Predicted effects of mutations in a nanobody against Ena/VASP-like protein

Target, Ena/VASP-like protein: LSTSEQSICQARASVMVYDDASKKWVPIKPGQQGFSRINIYHNTANNTFRVVGVKLQDQQVVINYSIVKGLKYNQATPTFHQWRDARQVYGLNFASKEEATTFSNAMLFALNVLSSPDSGDESF

Starting nanobody, numbered sequentially rather than by an antibody scheme: EVQLVESGGGLVQPGRSLTLSCAASGFTISNYFLGWYRQAPGKQRELVAAIYKDLTLYADSVKGRFTISRDNAKNSIYLQMNSLRPEDTALYYCAANNLTSGKRYWGQGTQVTVSS

The predicted pose of the binder on its target:
Amino acid sequence: LSTSEQSICQARASVMVYDDASKKWVPIKPGQQGFSRINIYHNTANNTFRVVGVKLQDQQVVINYSIVKGLKYNQATPTFHQWRDARQVYGLNFASKEEATTFSNAMLFALNVLSSPDSGDESF
Amino acid sequence: EVQLVESGGGLVQPGRSLTLSCAASGFTISNYFLGWYRQAPGKQRELVAAIYKDLTLYADSVKGRFTISRDNAKNSIYLQMNSLRPEDTALYYCAANNLTSGKRYWGQGTQVTVSS
């Protein structure tokens, strides 16, 4: 956690990745089932965002993901959200719909901040 | 027709306050990403403050001095600017982004000049 970062949301979720070999969602850390506290941190110095999840049981970091411009965030169900990059498909299984909504609002906020100012946006 | 119209700019002395207003028409602001941006001469436009639902964000240079707010009933966005500094001199724009379509709307801007 950087001293120039601040959390813009907290939510509890189990952090999953899709395993192509088994065709199943599995915990991102093998053998580490259960909920993590998931934050979106905003780095005010360079205007970047990352998703950091810390396992509630043992306080280990299970995800530290830099949010990139153009990330496609899919709210697959009210409590399961996902996104992918070239290497993996990530899933968050939220503890409640309220927490899922809180997190998705913050993710969409972050993605919108990252998309602006767009150099192709109006030069008025 | 979608419009955003800023008002409230002017010439003020350092240390004083101004409130910028942005009236939106042609759409309802309640579910939009809303922001105030500024552009000083010779510089790139920068995000000053943003609001979406319960979330707000401020540039480091204005944190603690500026407050963004909205009034859904008046379909308007505000920027309260306290403890103004010469470095805050810029053309200030409000903007609204439709998160579903990705379309962003801009106002024409209102000038804020902070000088003795």
């Amino acid at each position: 956690l950087s001293t120039s970062e601040q959390s813009i949301c907290q939510a509890r979720a189990s952090v999953m990745v899709y395993d192509d070999a088994s065709k199943k969602w599995v915990p991102i850390k093998p053998g580490q089932q259960g909920f993590s506290r998931i934050n979106i941190y905003h780095n005010t110095a360079n205007n970047t965002f990352r998703v950091v999840g810390v396992k509630l049981q043992d306080q280990q970091v299970v995800i530290n993901y830099s949010i990139v411009k153009g990330l496609k965030y899919n709210q697959a169900t009210p409590t399961f959200h996902q996104w992918r990059d070239a290497r993996q498909v990530y899933g968050l299984n939220f503890a409640s719909k309220e927490e899922a909504t809180t997190f998705s609002n913050a993710m969409l906020f972050a993605l919108n901040v990252l998309s602006s100012p767009d150099s192709g946006d109006e030069s008025f | 027709e979608v419009q955003l119209v800023e008002s409230g700019g002017g010439l003020v002395q350092p240390g004083r306050s101004l409130t910028l207003s942005c009236a939106a028409s042609g759409f309802t602001i309640s579910n939009y990403f809303l922001g105030w941006y500024r552009q000083a001469p010779g510089k790139q436009r920068e995000l000053v403050a943003a609001i979406y639902k319960d979330l707000t964000l401020y540039a480091d240079s204005v944190k603690g001095r500026f407050t963004i707010s909205r009034d859904n009933a008046k379909n308007s966005i505000y920027l309260q600017m306290n403890s103004l500094r010469p470095e805050d001199t810029a053309l200030y724009y409000c903007a609204a982004n439709n998160l579903t379509s990705g379309k962003r709307y801009w106002g024409q801007g209102t000038q804020v000049t902070v000088s003795s």

All structures and outcomes described here are computed predictions, and none has been measured.

Trial 1 changes K to N at position 53 and L to I at position 57, both in the binder's CDR2. As a result, predicted affinity falls sharply. In the starting design, K53 rests against target N105, while L57 lies among target H42, F49, F109 and V113. The variant cannot be placed reliably on the target. The earlier branching of isoleucine may fit this largely hydrophobic patch poorly, but the two effects cannot be separated. The starting design is retained.

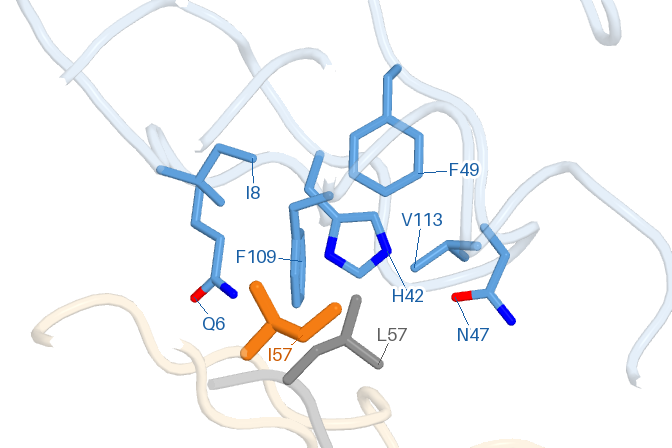
L to I at position 57 near target H42, F49, F109 and V113, with the old side chain gray, the new one orange and target residues blue. The close-ups each come from a single predicted structure, whose polar contacts are dashed; the description keeps to bonds found in a majority of the models.

In trial 2, if A to K at position 50 and L to Q at position 55 are introduced, binding is expected to weaken greatly. Both original CDR2 residues touch F109 on the target helix, and L55 also meets target N105 and A106. No dependable binding mode emerges afterward, plausibly because charged and polar groups are costly to bury against a phenyl ring. Neither mutation is kept.

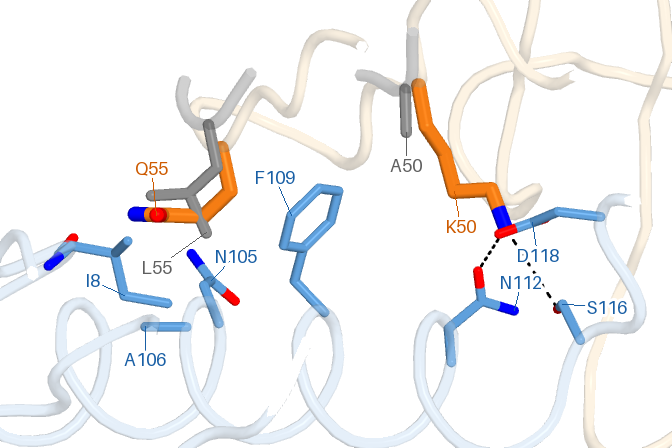
A to K at position 50 and L to Q at position 55, with target N105, A106 and F109.

Trial 3 evaluates N to K at position 97 in CDR3, and the result is a tighter predicted binder than the starting design. Both residues contact target N112 and form a hydrogen bond with it, while the hydrogen bond from binder D60 to target T44 disappears. The longer lysine may reach N112 with better geometry, although the contacts alone do not explain the gain. This becomes the best design so far.

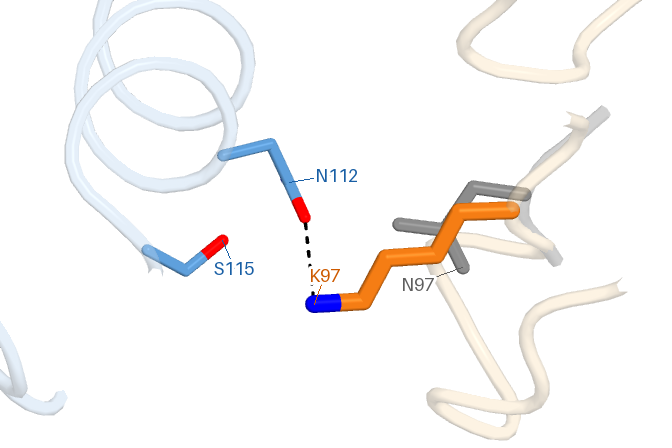
N to K at position 97, with target N112 and S115.

With L to V at position 99 in trial 4, the modelled association seems to hold. L99 in CDR3 lies against target L108 and N112, whereas the shorter valine makes no lasting contact. Binder K97 gains a hydrogen bond to target S115, which may offset the lost packing. Leucine stays.

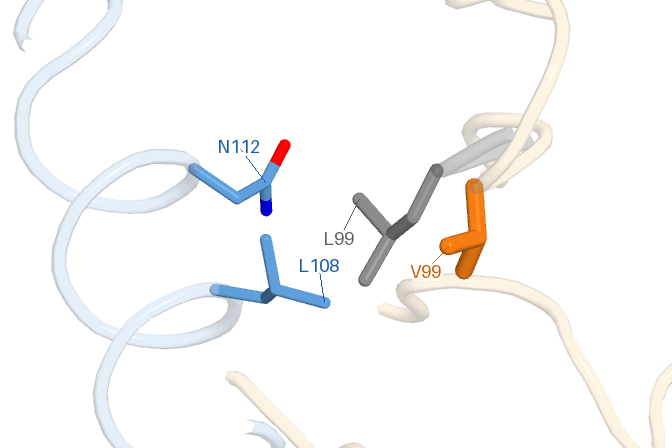
L to V at position 99, with target L108 and N112.

Trial 5 combines F to S at position 33 with K to A at position 53. Judged against the best design so far, the variant's predicted hold is far looser. F33 in CDR1 covers target F109, N112 and V113, and K53 meets target N105. With both shortened, the binder has no well-defined position. Removing an aromatic ring from the helix face is a likely cause, though it is not tested alone. The pair is dropped.

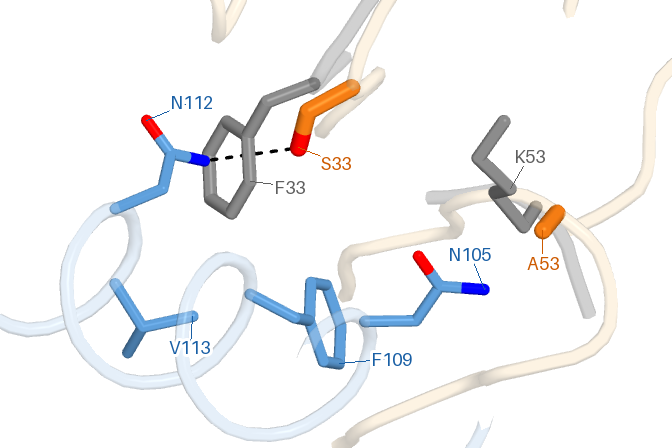
F to S at position 33 and K to A at position 53, with target N105, F109, N112 and V113.

In trial 6, Y to R at position 52 is predicted to leave the nanobody a much poorer binder. The CDR2 tyrosine lies against target N105 and F109. Arginine still touches F109 and forms a hydrogen bond with N105, but binder K53 and L99 lose contact with target N105 and N112, respectively. The new bond apparently cannot replace a flat ring and the packing around it, so tyrosine remains.

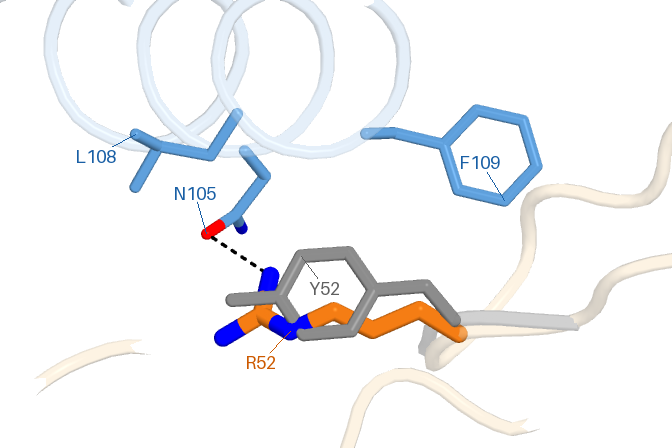
Y to R at position 52, with target N105, L108 and F109.

Trial 7 changes L to M at position 55 in CDR2 and R to K at position 104 in CDR3, and computed affinity decreases. Methionine keeps leucine's contacts with target A106 and F109 and adds N105. R104 only grazes target N112, S115, P117 and E122, whereas K104 settles against target F124, as does binder W106. Binder L47 loses target V113. The added contacts bring no net benefit, and both mutations are discarded.

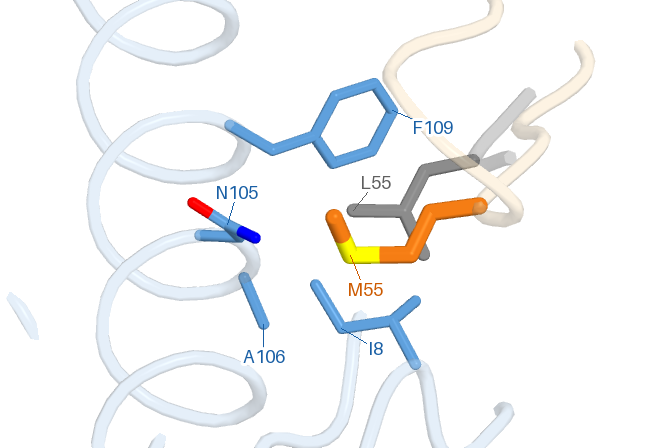
L to M at position 55, with target I8, N105, A106 and F109.

In trial 8, if R to K at position 104 is introduced alone, binding is expected to stay about the same. Lysine preserves the positive charge and, of arginine's faint contacts, only that with target P117. This suggests that the preceding loss comes from the more flexible methionine at position 55, or from the combination. Arginine is retained.

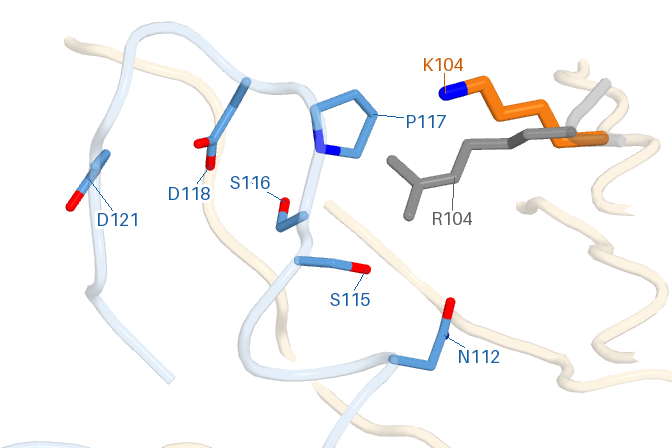
R to K at position 104, with target N112, S115, P117 and D121.

Trial 9 evaluates I to P at position 51 in CDR2, giving a far looser predicted binder than the best design so far. I51 only brushes target F109, yet the variant has no reliable docked arrangement. Proline lacks a backbone amide hydrogen and restricts the chain, so it may distort the segment that presents binder A50 and Y52. It is not adopted.

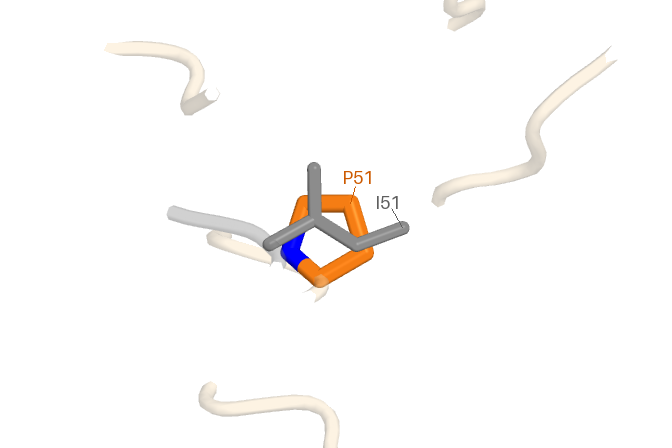
I to P at position 51, with no target residue near enough to be drawn.

With Y to F at position 52 in trial 10, the predicted association appears unchanged. Phenylalanine keeps the contacts with target N105 and F109, and binder W106 picks up target F124. Taken with the arginine variant, this suggests that the ring matters here and the hydroxyl is dispensable. The best design so far keeps Y52.

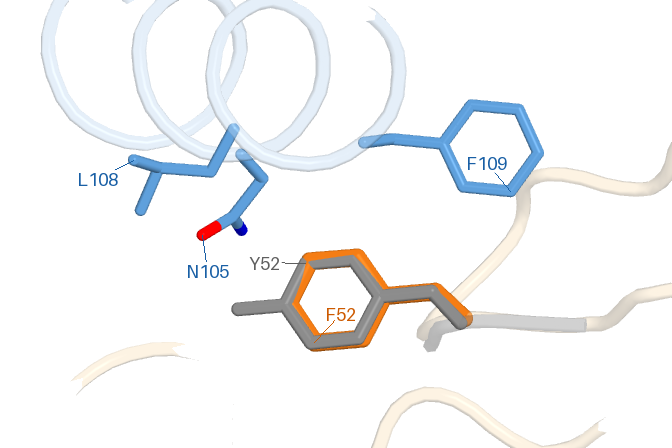
Y to F at position 52, with target N105, L108 and F109.

Trial 11 pairs F to R at position 33 with L to M at position 57. Relative to the best design so far, the modelled hold is much looser. Both original residues touch target F109 and V113, and the mutated complex is too uncertain for contacts to be assigned. A charge beside these nonpolar residues is probably unfavorable, although methionine may also contribute. Neither is carried forward.

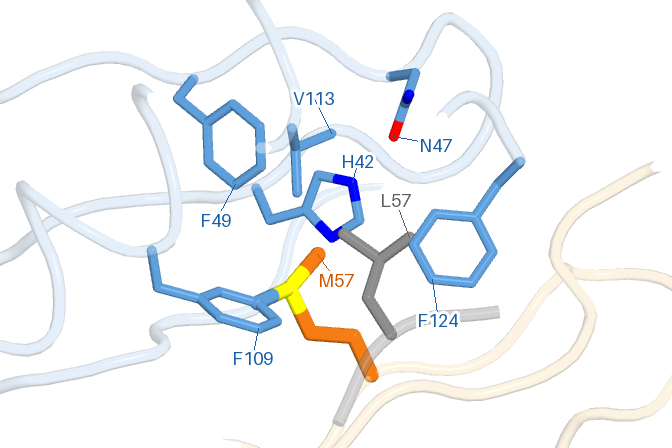
L to M at position 57, with target H42, F49, F109 and V113.

In trial 12, K to R at position 103 is predicted to leave binding essentially as it is. Neither side chain at this CDR3 position touches the target consistently, and both are positively charged, so the exchange probably alters little at the interface. Lysine stays.

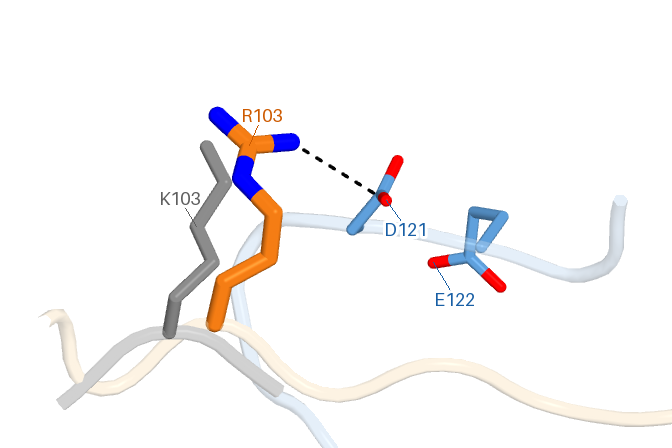
K to R at position 103, with target D121 and E122.

As a result of T to I at position 56 in trial 13, predicted affinity increases. This CDR2 residue only skims target F109 before and after, so direct contacts do not account for the improvement. Isoleucine might help to steady the neighboring binder residues L55 and L57. It joins K97 in the best design so far.

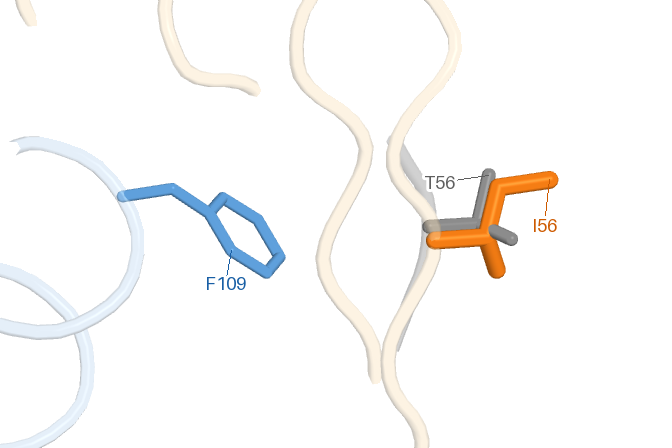
T to I at position 56, with target F109.

In trial 14, if L to V at position 57 is introduced, binding is expected to weaken. Valine still meets target H42, F109 and V113 but no longer reaches F49, and binder A50 loses target F109. A new backbone hydrogen bond from binder Y58 to target N47 does not appear to compensate. Valine is probably too small to fill this site and is not kept.

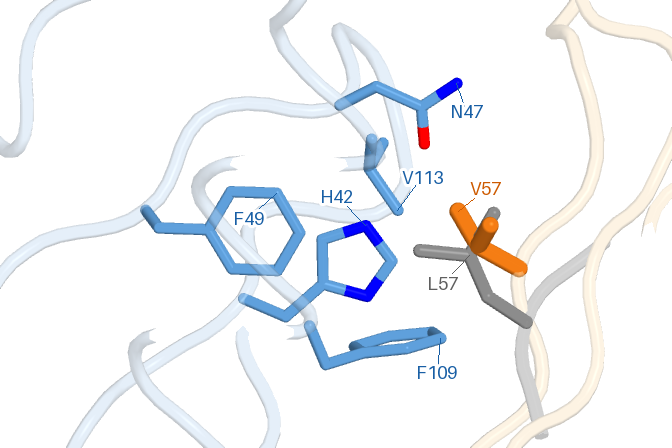
L to V at position 57, with target H42, N47, F49, F109 and V113.

Trial 15 evaluates Y to M at position 32 together with L to Y at position 57, and the resulting binder is predicted to be tighter than the best design so far. Position 32 in CDR1 has no persistent target contact in either form. Y57 retains target F109 and V113 and exchanges H42 and F49 for N47 on a target strand, while binder A50 loses F109. A large ring spanning helix and strand may explain the gain, but an indirect effect of M32 cannot be excluded. Both are carried forward.

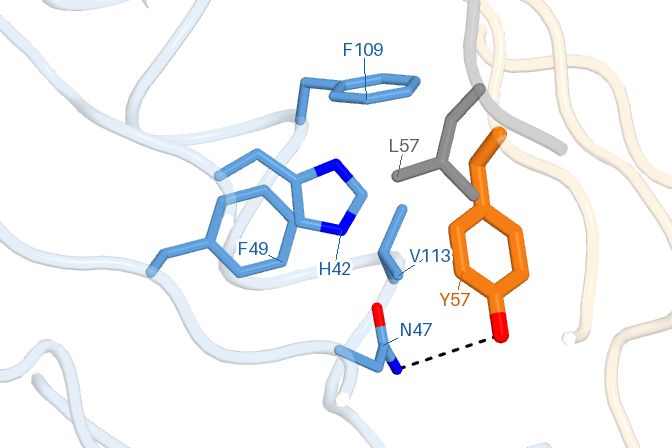
L to Y at position 57, with target H42, N47, F49, F109 and V113.

With R to Y at position 104 in trial 16, the computed association seems to deteriorate. Arginine lightly touches target N112 and P117. Tyrosine instead lies against target F124, along with binder W106, and framework R45 loses target P117. As in trial 7, contact with the end of the target chain comes with a loss elsewhere and may be a poor trade. R104 remains.

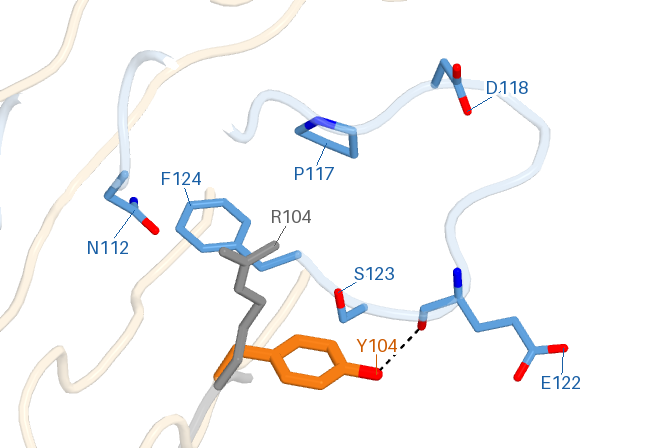
R to Y at position 104, with target N112, P117, E122 and F124.

Trial 17 combines K to L at position 53 with A to R at position 59, both in CDR2. Judged against the best design so far, the predicted hold is firmer. Leucine rests against target N105 as lysine does, and neither residue at position 59 engages the target consistently. Leucine may offer a less mobile packing surface, but the contacts do not reveal which mutation helps. Both are kept.

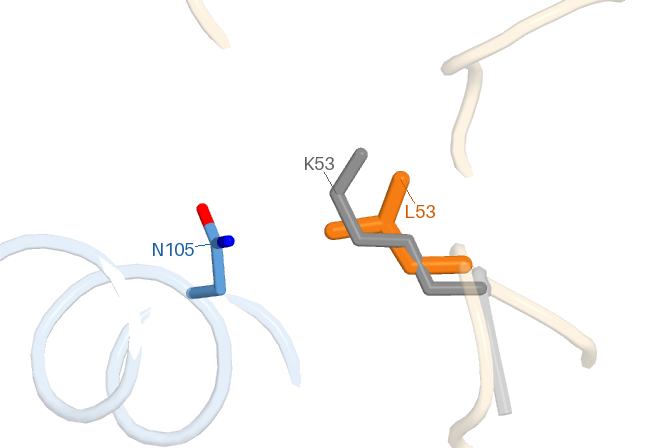
K to L at position 53, with target N105.

In trial 18, Y to H at position 57 and R to S at position 104 are predicted to yield a poorer binder. Y57 at this stage touches target H42, N47, F109 and V113, whereas histidine keeps only the latter two. Serine gives up arginine's glancing contacts, the binder shifts, and its R45 and W106 both leave target P117. Either smaller side chain could be responsible, and neither is adopted.

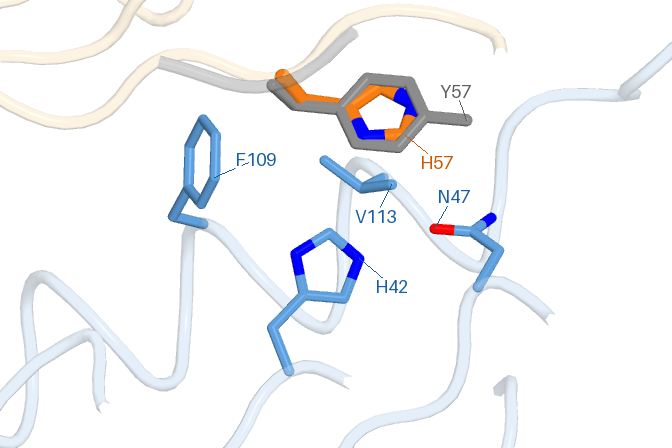
Y to H at position 57, with target H42, N47, F109 and V113.

The best design overall comes from trial 17 and carries M32, L53, I56, Y57, R59 and K97. Its interface is modelled with confidence, and its predicted binding is far better than that of the starting design.

Final sequence: EVQLVESGGGLVQPGRSLTLSCAASGFTISNMFLGWYRQAPGKQRELVAAIYLDLIYYRDSVKGRFTISRDNAKNSIYLQMNSLRPEDTALYYCAAKNLTSGKRYWGQGTQVTVSS

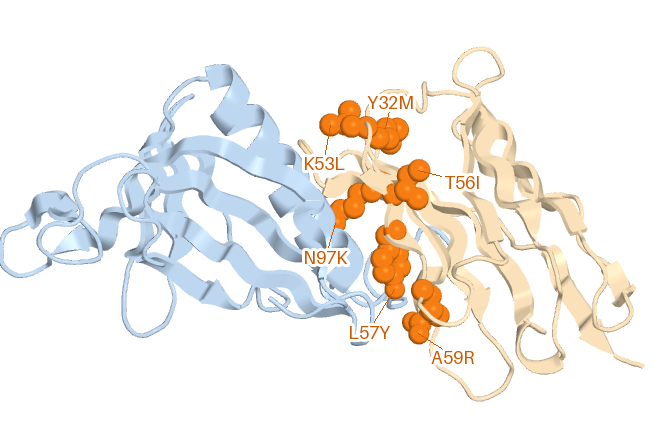
The final complex, with the target pale blue, the binder pale orange and side chains that differ from the start as orange spheres.

The predictions favor a binder that covers the target helix from N105 to V113 with aromatic and aliphatic side chains centered on F109. On the binder, this means phenylalanine at position 33, tyrosine or phenylalanine at 52, leucine at 55, and a large residue such as tyrosine at 57 that also reaches target H42 and N47. Lysine is preferred to asparagine at 97 for the hydrogen bond to target N112, and isoleucine to threonine at 56. Binder L53 and L99 flank the patch, while framework L47 meets target V113 and Y37, R45 and W106 surround target P117. L53, Y57, M32 and R59 are supported only as members of pairs, and positions 103 and 104 accept either lysine or arginine.

The predictions disfavor proline at 51, arginine at 52, valine at 57 and tyrosine at 104. On the evidence of paired mutations, they also argue against polar or charged residues at 33, 50 and 55, where the binder faces target F109.